The target is a UEV domain-containing protein from Rotaria socialis.

Target sequence: MVKQSQNEIDQMVQRARPTNRDLVRRDITHGINLPISNLVLKLKEYYYNDGNSKELLCLDGTVACEYKGNRYYIPIEIWFQQDHPNVPPLAYVKPTSDMFVSTASRDVQPDGTIIIPYIKNWRHPNSDLQTLLKAIVNSTAIF

Starting minibinder sequence: RFALVILRQDEESTDPAYVRDRAEVRRLFRRAKALHENPDRTTAAERDEALRAFLEAADAMERRFPGGLSVVNVLGGSQ

This is the structural model for those sequences.
Amino acid sequence: MVKQSQNEIDQMVQRARPTNRDLVRRDITHGINLPISNLVLKLKEYYYNDGNSKELLCLDGTVACEYKGNRYYIPIEIWFQQDHPNVPPLAYVKPTSDMFVSTASRDVQPDGTIIIPYIKNWRHPNSDLQTLLKAIVNSTAIF
Amino acid sequence: RFALVILRQDEESTDPAYVRDRAEVRRLFRRAKALHENPDRTTAAERDEALRAFLEAADAMERRFPGGLSVVNVLGGSQ
């Protein structure tokens, strides 16, 4: 289940220095430990539209969903903004060669940005990473 | 209505008809993917046509070779 040590998570959170360190640590820990989660916490450079960048905490990997007896793995990235959990994370679908985002989607932009209602209506303390990951999986419909 | 389109193939066969259908479905998938990933250079009509052509070929292949193909459509939004 859990592949990444708590000590490793704690060290990355300390290095990233988010505004709400203890809340972020707990939120990440709860999300990573979900059975559907195959996410790994990393410190990565996030590039903003203006060309600036910042090192942020990022969950990278897959979340599992099931349809008609088959398991599917959705590759995602979850970036923790400085003031998380008062603000939602930035969530992206990272398509592989066997998938793509339809431009007709209302809830995933062509660049992979996830804009589902759970994110739009994000409000601490009622919103958290664990429930966000479940919302992403529950929005899956297989044709 | 289509958010994240995933092509999954659950079995393999050396049957020439299967191999031919698989190749065509994959070709149409890659075309739809390329168009949808470049919306600045394509029209909505082109993207819709490509997705439809892919879905029609996938449906035809599933009818001919049941159980070997899944098309996944991730719809956003819960609650």
């Amino acid at each position: 289940m859990v592949k990444q040590s708590q000590n490793e998570i704690d060290q990355m959170v300390q290095r990233a220095r988010p505004t709400n360190r203890d809340l972020v640590r707990r939120d990440i820990t709860h999300g990573i430990n979900l059975p559907i989660s195959n996410l790994v916490l990393k410190l990565k450079e996030y590039y903003y539209n203006d060309g600036n960048s910042k090192e942020l905490l990022c969950l990278d990997g897959t979340v599992a969903c099931e349809y008609k007896g088959n398991r599917y793995y959705i590759p995602i990235e979850i970036w923790f903004q400085q003031d998380h959990p008062n603000v939602p994370p930035l969530a992206y679908v990272k398509p592989t060669s066997d998938m793509f985002v339809s431009t007709a989607s209302r809830d995933v932009q062509p660049d992979g940005t996830i804009i589902i209602p759970y994110i739009k209506n994000w409000r601490h303390p009622n919103s958290d990473l664990q429930t966000l990951l479940k919302a992403i999986v529950n929005s899956t419909a297989i044709f | 209505r289509f958010a994240l389109v995933i092509l999954r193939q659950d079995e393999e066969s050396t049957d020439p008809a299967y191999v031919r259908d698989r190749a065509e479905v994959r070709r149409l998938f890659r075309r739809a993917k390329a168009l949808h990933e470049n919306p600045d250079r394509t029209t909505a009509a082109e993207r819709d046509e490509a997705l439809r052509a892919f879905l029609e070929a996938a449906d035809a292949m599933e009818r001919r070779f049941p159980g070997g193909l899944s098309v996944v459509n991730v719809l956003g939004g819960s609650q």

All structures and binding outcomes described here are computational predictions, not measurements.

The R8K variant scores about level with the starting sequence, which remains the working design. In the binder's first strand, Arg8 lies against target Asn70 and Tyr72 and hydrogen bonds to the backbone of target Arg71. Lysine, also long and cationic, gives up only the Asn70 contact.

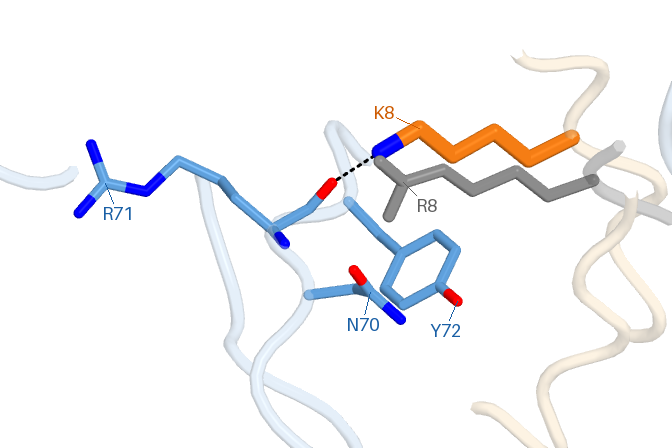
R8K beside target Asn70, Arg71 and Tyr72, with the old side chain gray, the new one orange and target residues blue. Throughout, dashed lines are the polar contacts of just the one model drawn; the discussion ignores those that don't recur across predictions.

R8Y also leaves predicted binding essentially unchanged and is not kept. Tyrosine retains none of the arginine's contacts, which suggests that they contribute little in this design.

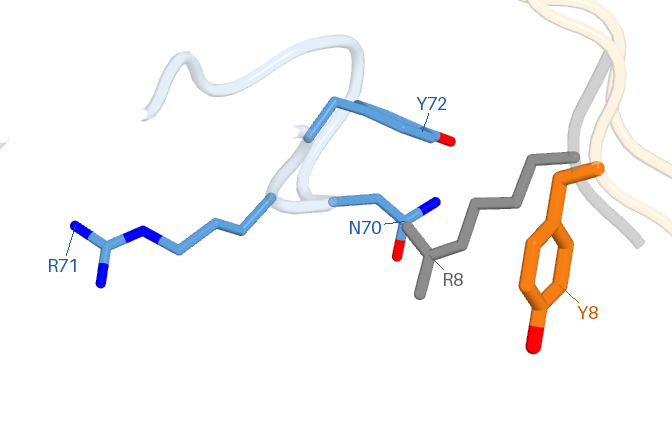
R8Y with target Asn70, Arg71 and Tyr72.

With L55K+V71I+L75D, predicted affinity falls sharply. Beforehand, binder Leu55 (second helix) and Val71 (second strand) make no persistent target contact, while loop residue Leu75 grazes target Ser139 and Thr140. The variant cannot be placed reliably on the target. Replacing leucines with charged residues may disturb hydrophobic packing, but no single substitution can be blamed.

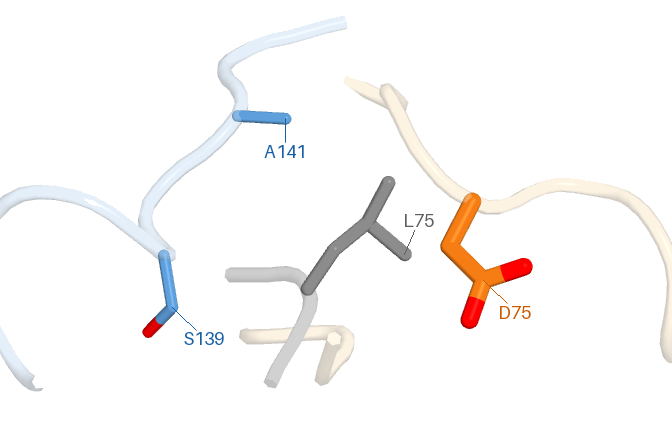
L75D with target Ser139 and Ala141.

R8I+K33E+Q79E scores far below the working design and yields no trustworthy complex. Lys33, in the binder's first helix, had hydrogen bonded to the backbone of target Thr96 and Met99 and rested against Ser97 and Phe100. Glutamate cannot donate such bonds. Since binder position 8 tolerated earlier changes and terminal Gln79 has no stable contact, K33E is the likeliest cause, although it is not tested alone.

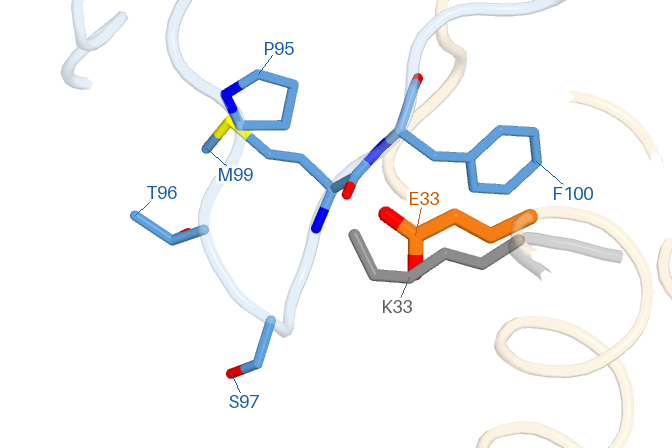
K33E with target Pro95, Thr96, Ser97, Met99 and Phe100.

A3H makes little difference to predicted affinity and is set aside. This binder loop position pairs with target Ser102 through a main-chain hydrogen bond, which histidine preserves. Added packing and a backbone hydrogen bond to target Ser105 bring no evident benefit.

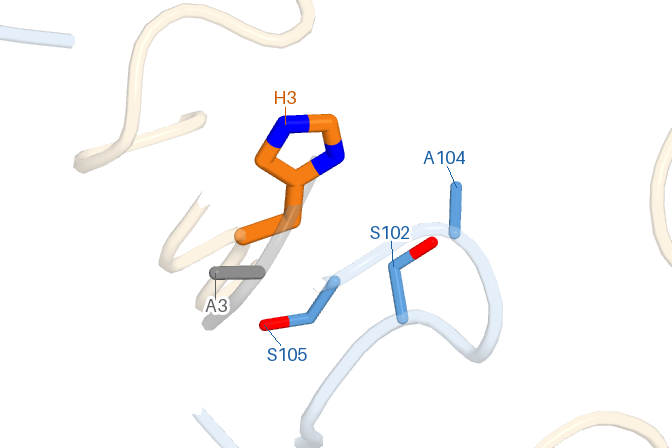
A3H with target Ser102, Ala104 and Ser105.

The F29Y+P39A variant is predicted to bind much more weakly. In the working design, Phe29 of the first helix sits against target Asp98, Met99 and Phe100, and loop residue Pro39 meets target Pro110. The variant's binding mode is uncertain. A hydroxyl may be hard to accommodate at position 29, or alanine may loosen the loop; the two effects cannot be separated.

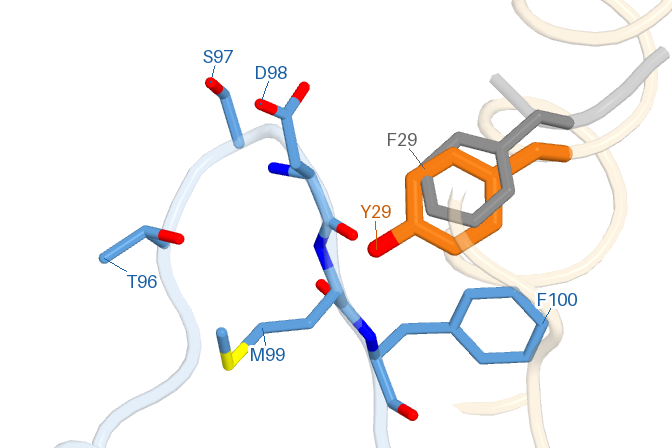
F29Y with target Thr96 through Phe100.

For F2S, predicted binding is about the same, and phenylalanine stays. This binder loop residue hydrogen bonds to target Ser102 through its backbone, which serine can do equally well. Binder His36 loses its packing against the same target residue at no apparent cost.

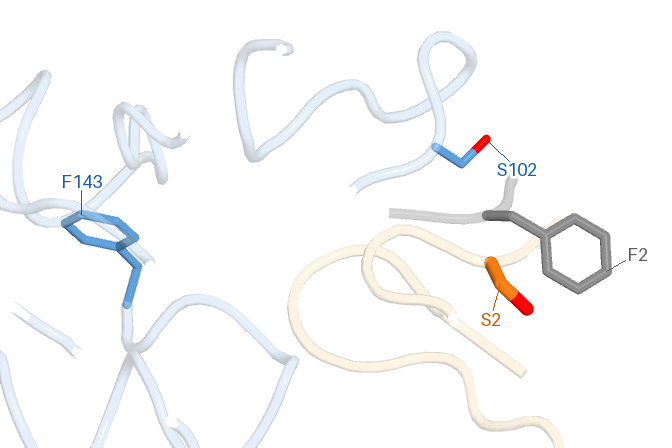
F2S with target Ser102 and Phe143.

Predicted binding is reduced by I6L+L75H. In the binder's first strand, residue 6 shifts from target Met99 to Tyr72, while loop residue 75 trades marginal contact with target Ser139 and Thr140 for packing against Phe143. Binder His36 also loses a hydrogen bond to target Thr103. The β-branched isoleucine may suit the strand better, but its role is not isolated.

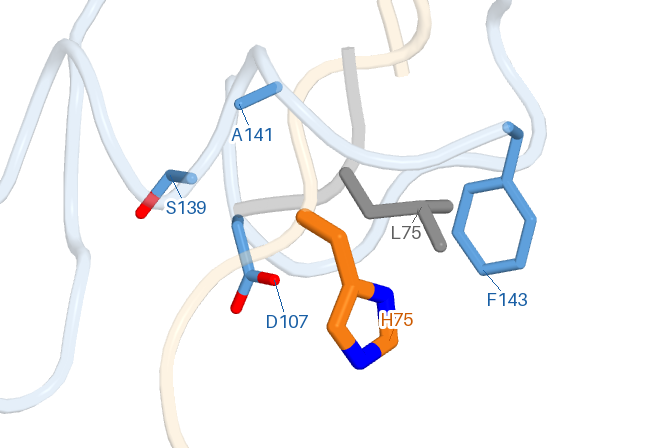
L75H with target Asp107, Ser139, Ala141 and Phe143.

N73H scores on a par with the working design and is not adopted. Asn73, in the binder's second strand, only brushes target Thr140 and Phe143, and histidine is similarly tenuous against target Tyr67, so little appears to be gained or lost.

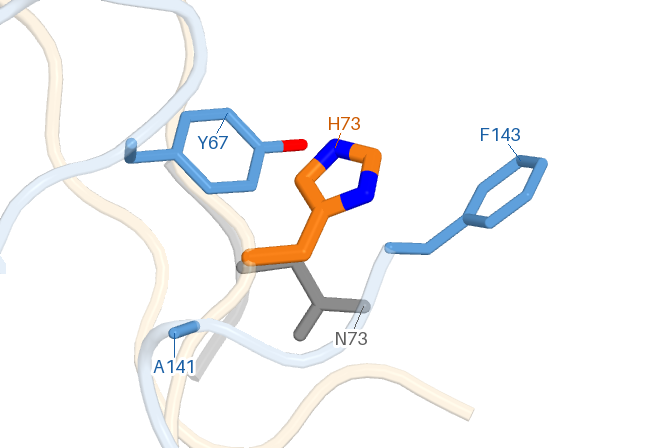
N73H with target Tyr67, Ala141 and Phe143.

With D59E, predicted affinity rises, and the variant becomes the working design. The substitution lengthens an acidic side chain in the binder's second helix, but neither residue steadily engages the target, and binder Leu4 loses contact with target Phe100. The contacts do not explain the gain; glutamate's greater helix propensity is one possibility.

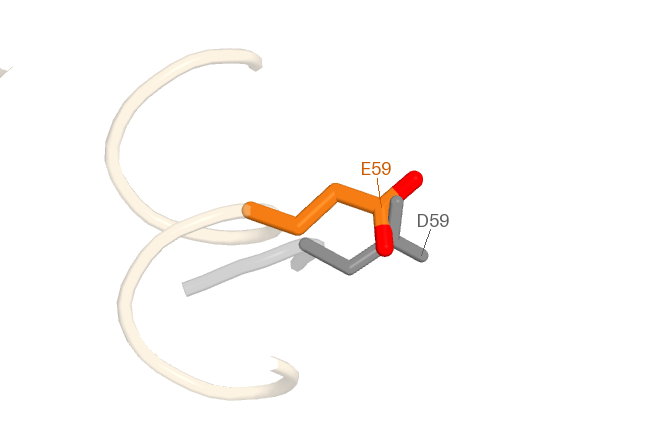
D59E, with no target residue near enough to be drawn.

The L75M variant is predicted to bind more weakly than this working design. Leu75 in the binder loop now only skims target Phe143, whereas methionine reaches target Ile116 and Ile136. Binder Asn73 and Val74 also gain contacts with target Phe143 and Ile74, respectively. These additions leave the decline unexplained and show that more packing need not improve a prediction.

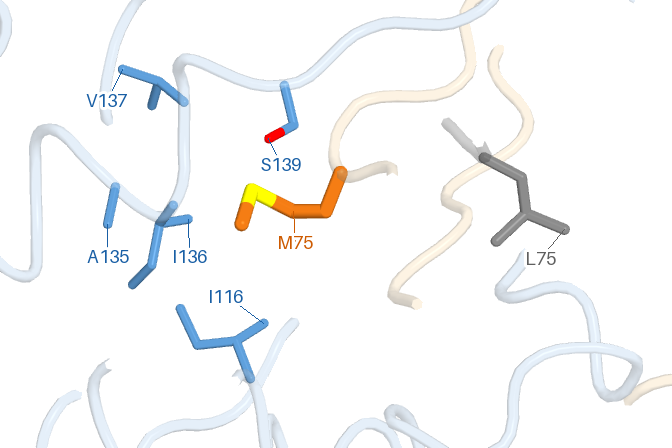
L75M with target Ile116, Ala135, Ile136, Val137 and Ser139.

H36Q scores below the working design. His36, in the binder's first helix, lies against target Phe100, Ser102 and Thr103 and hydrogen bonds to the backbone and side chain of Thr103. Glutamine keeps the bonds but loses the Ser102 contact, and binder Arg47 stops packing against target Thr103. Poorer coverage of this target loop may outweigh new contacts from binder Phe2 to target Phe143 and from binder Leu4 and Leu51 to target Phe100.

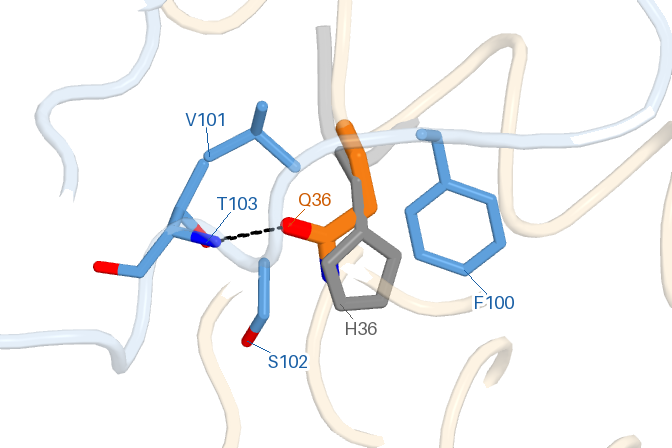
H36Q with target Phe100, Val101, Ser102 and Thr103.

F2L+L69V+S70A improves predicted binding, and all three substitutions are carried forward. In the binder loop, Leu2 keeps the backbone bond to target Ser102 and adds nonpolar contact with Ile142. In the second strand, Val69 and Ala70 newly graze target Phe143, with Ala70 retaining serine's light contact with target Tyr72. Binder Ala58 and Glu59 also settle against Phe143, although binder His36 loses its hydrogen bonds to target Thr103 and binder Val72 leaves target Tyr67. Closer engagement of the target's hydrophobic C-terminus plausibly explains the gain, which belongs to the set as a whole.

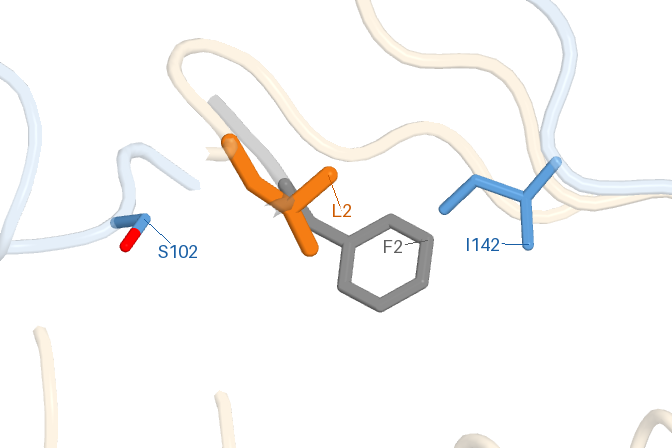
F2L with target Ser102 and Ile142.

S13N scores above the working design and is retained. Neither serine nor asparagine at this binder loop position makes lasting contact with the target. Binder His36 regains its hydrogen bonds to target Thr103, suggesting an indirect effect whose route is unclear.

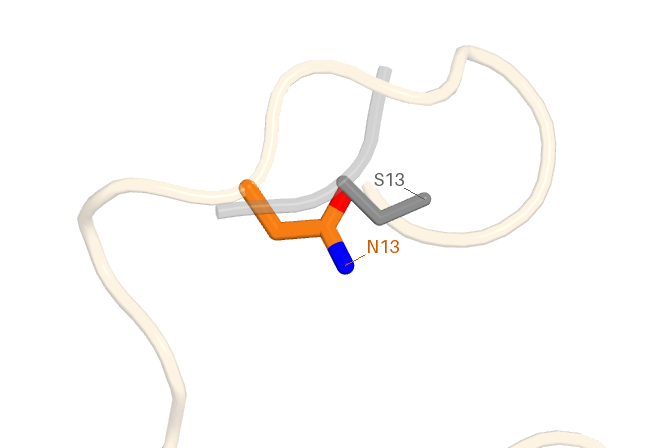
S13N, with no target residue close enough to show.

Predicted binding is greatly reduced for K33L+N73V+Q79E, and no dependable complex emerges. Leucine cannot reproduce the bonds from binder Lys33 to the backbone of target Thr96 and Met99. Binder Asn73 now pairs with target Thr140 through the main chain, which valine could in principle preserve, and binder Gln79 still lacks a stable contact. Loss of Lys33 is again a plausible cause, though both variants that replace it also carry Q79E.

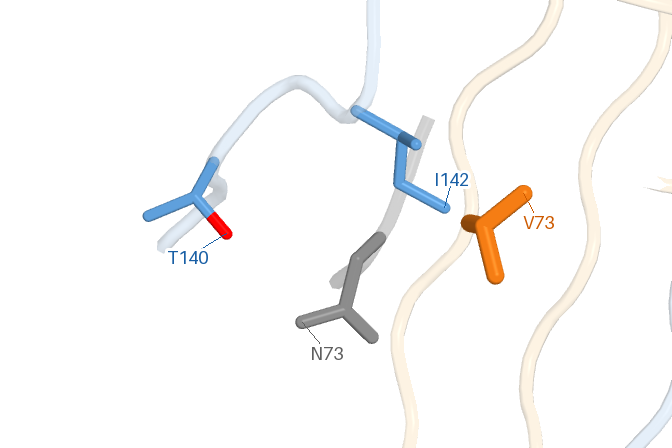
N73V with target Thr140 and Ile142.

R1K+A32D brings a large fall in predicted affinity and leaves the binder's placement unresolved. The binder's N-terminal Arg1 had touched the like-charged target Arg106, and lysine conserves that charge. Ala32, in the first helix, had rested on target Phe100. Pressing a carboxylate against this aromatic ring is probably the more disruptive change, although the pair is only tested together.

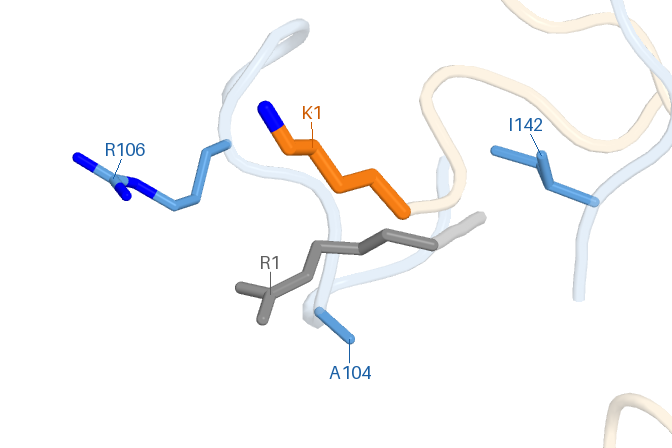
R1K with target Ala104, Arg106 and Ile142.

The R30D+E56A variant is predicted to bind more tightly and becomes the working design. These positions, in the binder's first and second helices, have no sustained target contact before or after. Elsewhere, binder Arg26 gains a hydrogen bond to the backbone of target Ser97, binder Val71 pairs with the main chain of target Phe143, and the close approach of like charges between binder Arg1 and target Arg106 disappears. The substitutions may jointly adjust how the binder sits.

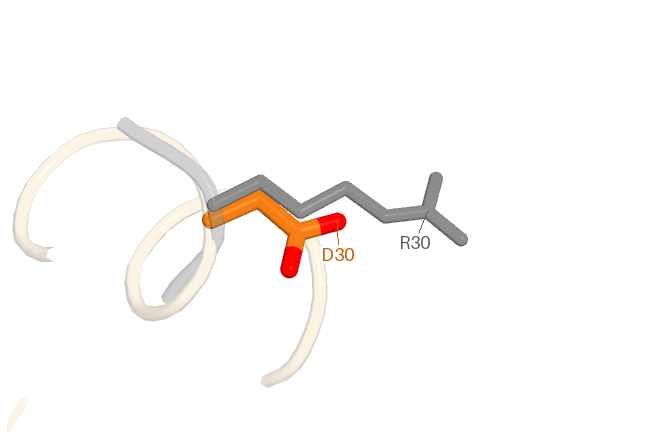
R30D, with no target residue within drawing range.

H36M leaves predicted affinity about where it was, so histidine is kept. Methionine covers target Phe100, Ser102 and Thr103 without hydrogen bonding, while binder Leu51 replaces Leu4 against Phe100. Taken with H36Q, this suggests that fit matters more than polar bonding at binder position 36, although the two variants have different backgrounds.

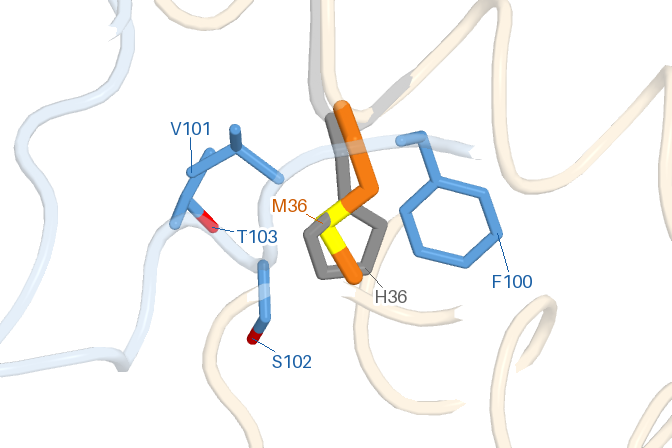
H36M with target Phe100, Val101, Ser102 and Thr103.

The best design overall carries F2L+S13N+R30D+E56A+D59E+L69V+S70A. It scores far above the starting sequence, and its interface is predicted with confidence.

Final sequence: RLALVILRQDEENTDPAYVRDRAEVRRLFDRAKALHENPDRTTAAERDEALRAFLAAAEAMERRFPGGVAVVNVLGGSQ

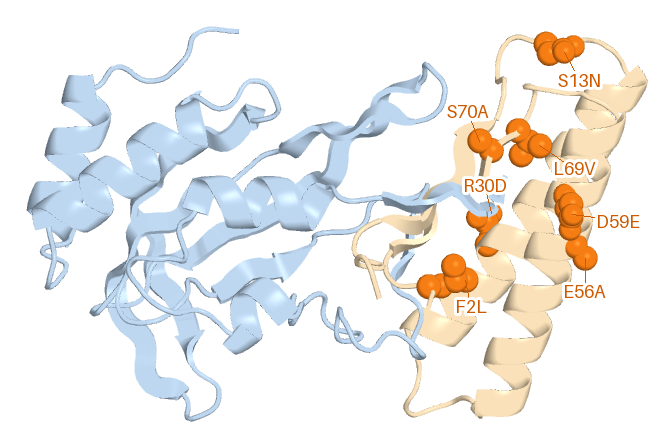
The whole final complex, with the target pale blue, the binder pale orange and side chains that differ from the start as orange spheres.

The predictions favor a binder that pairs its backbone with two stretches of this target. Binder Ala3, Val5 and Leu7 bond to target Ser102, Phe100 and Asp98, while binder Val71, Asn73 and Leu75 follow the target's C-terminal segment from Phe143 to Asn138. Aliphatic side chains support this pairing: binder Leu4 and Ile6 cover the patch around target Tyr72, Ile74, Val93 and Met99, binder Leu2, Leu55 and Val71 meet target Ile142, and binder Leu75 lies against target Val108, Ile114 and Ile136. The binder's second helix adds packing against target Phe143.

Around target Phe100, the favored binder presents an aromatic Phe29, a small nonpolar Ala32, a hydrogen-bond donor at Lys33, and histidine or methionine at position 36. Binder positions 3 and 8 appear tolerant, and changes away from the interface can improve predicted binding. The predictions disfavor glutamine at binder position 36 and methionine at 75. Less certainly, because the evidence comes from combined substitutions, they also argue against replacing binder Lys33, adding polarity at 29 or 32, or placing a charge at 55 or 75.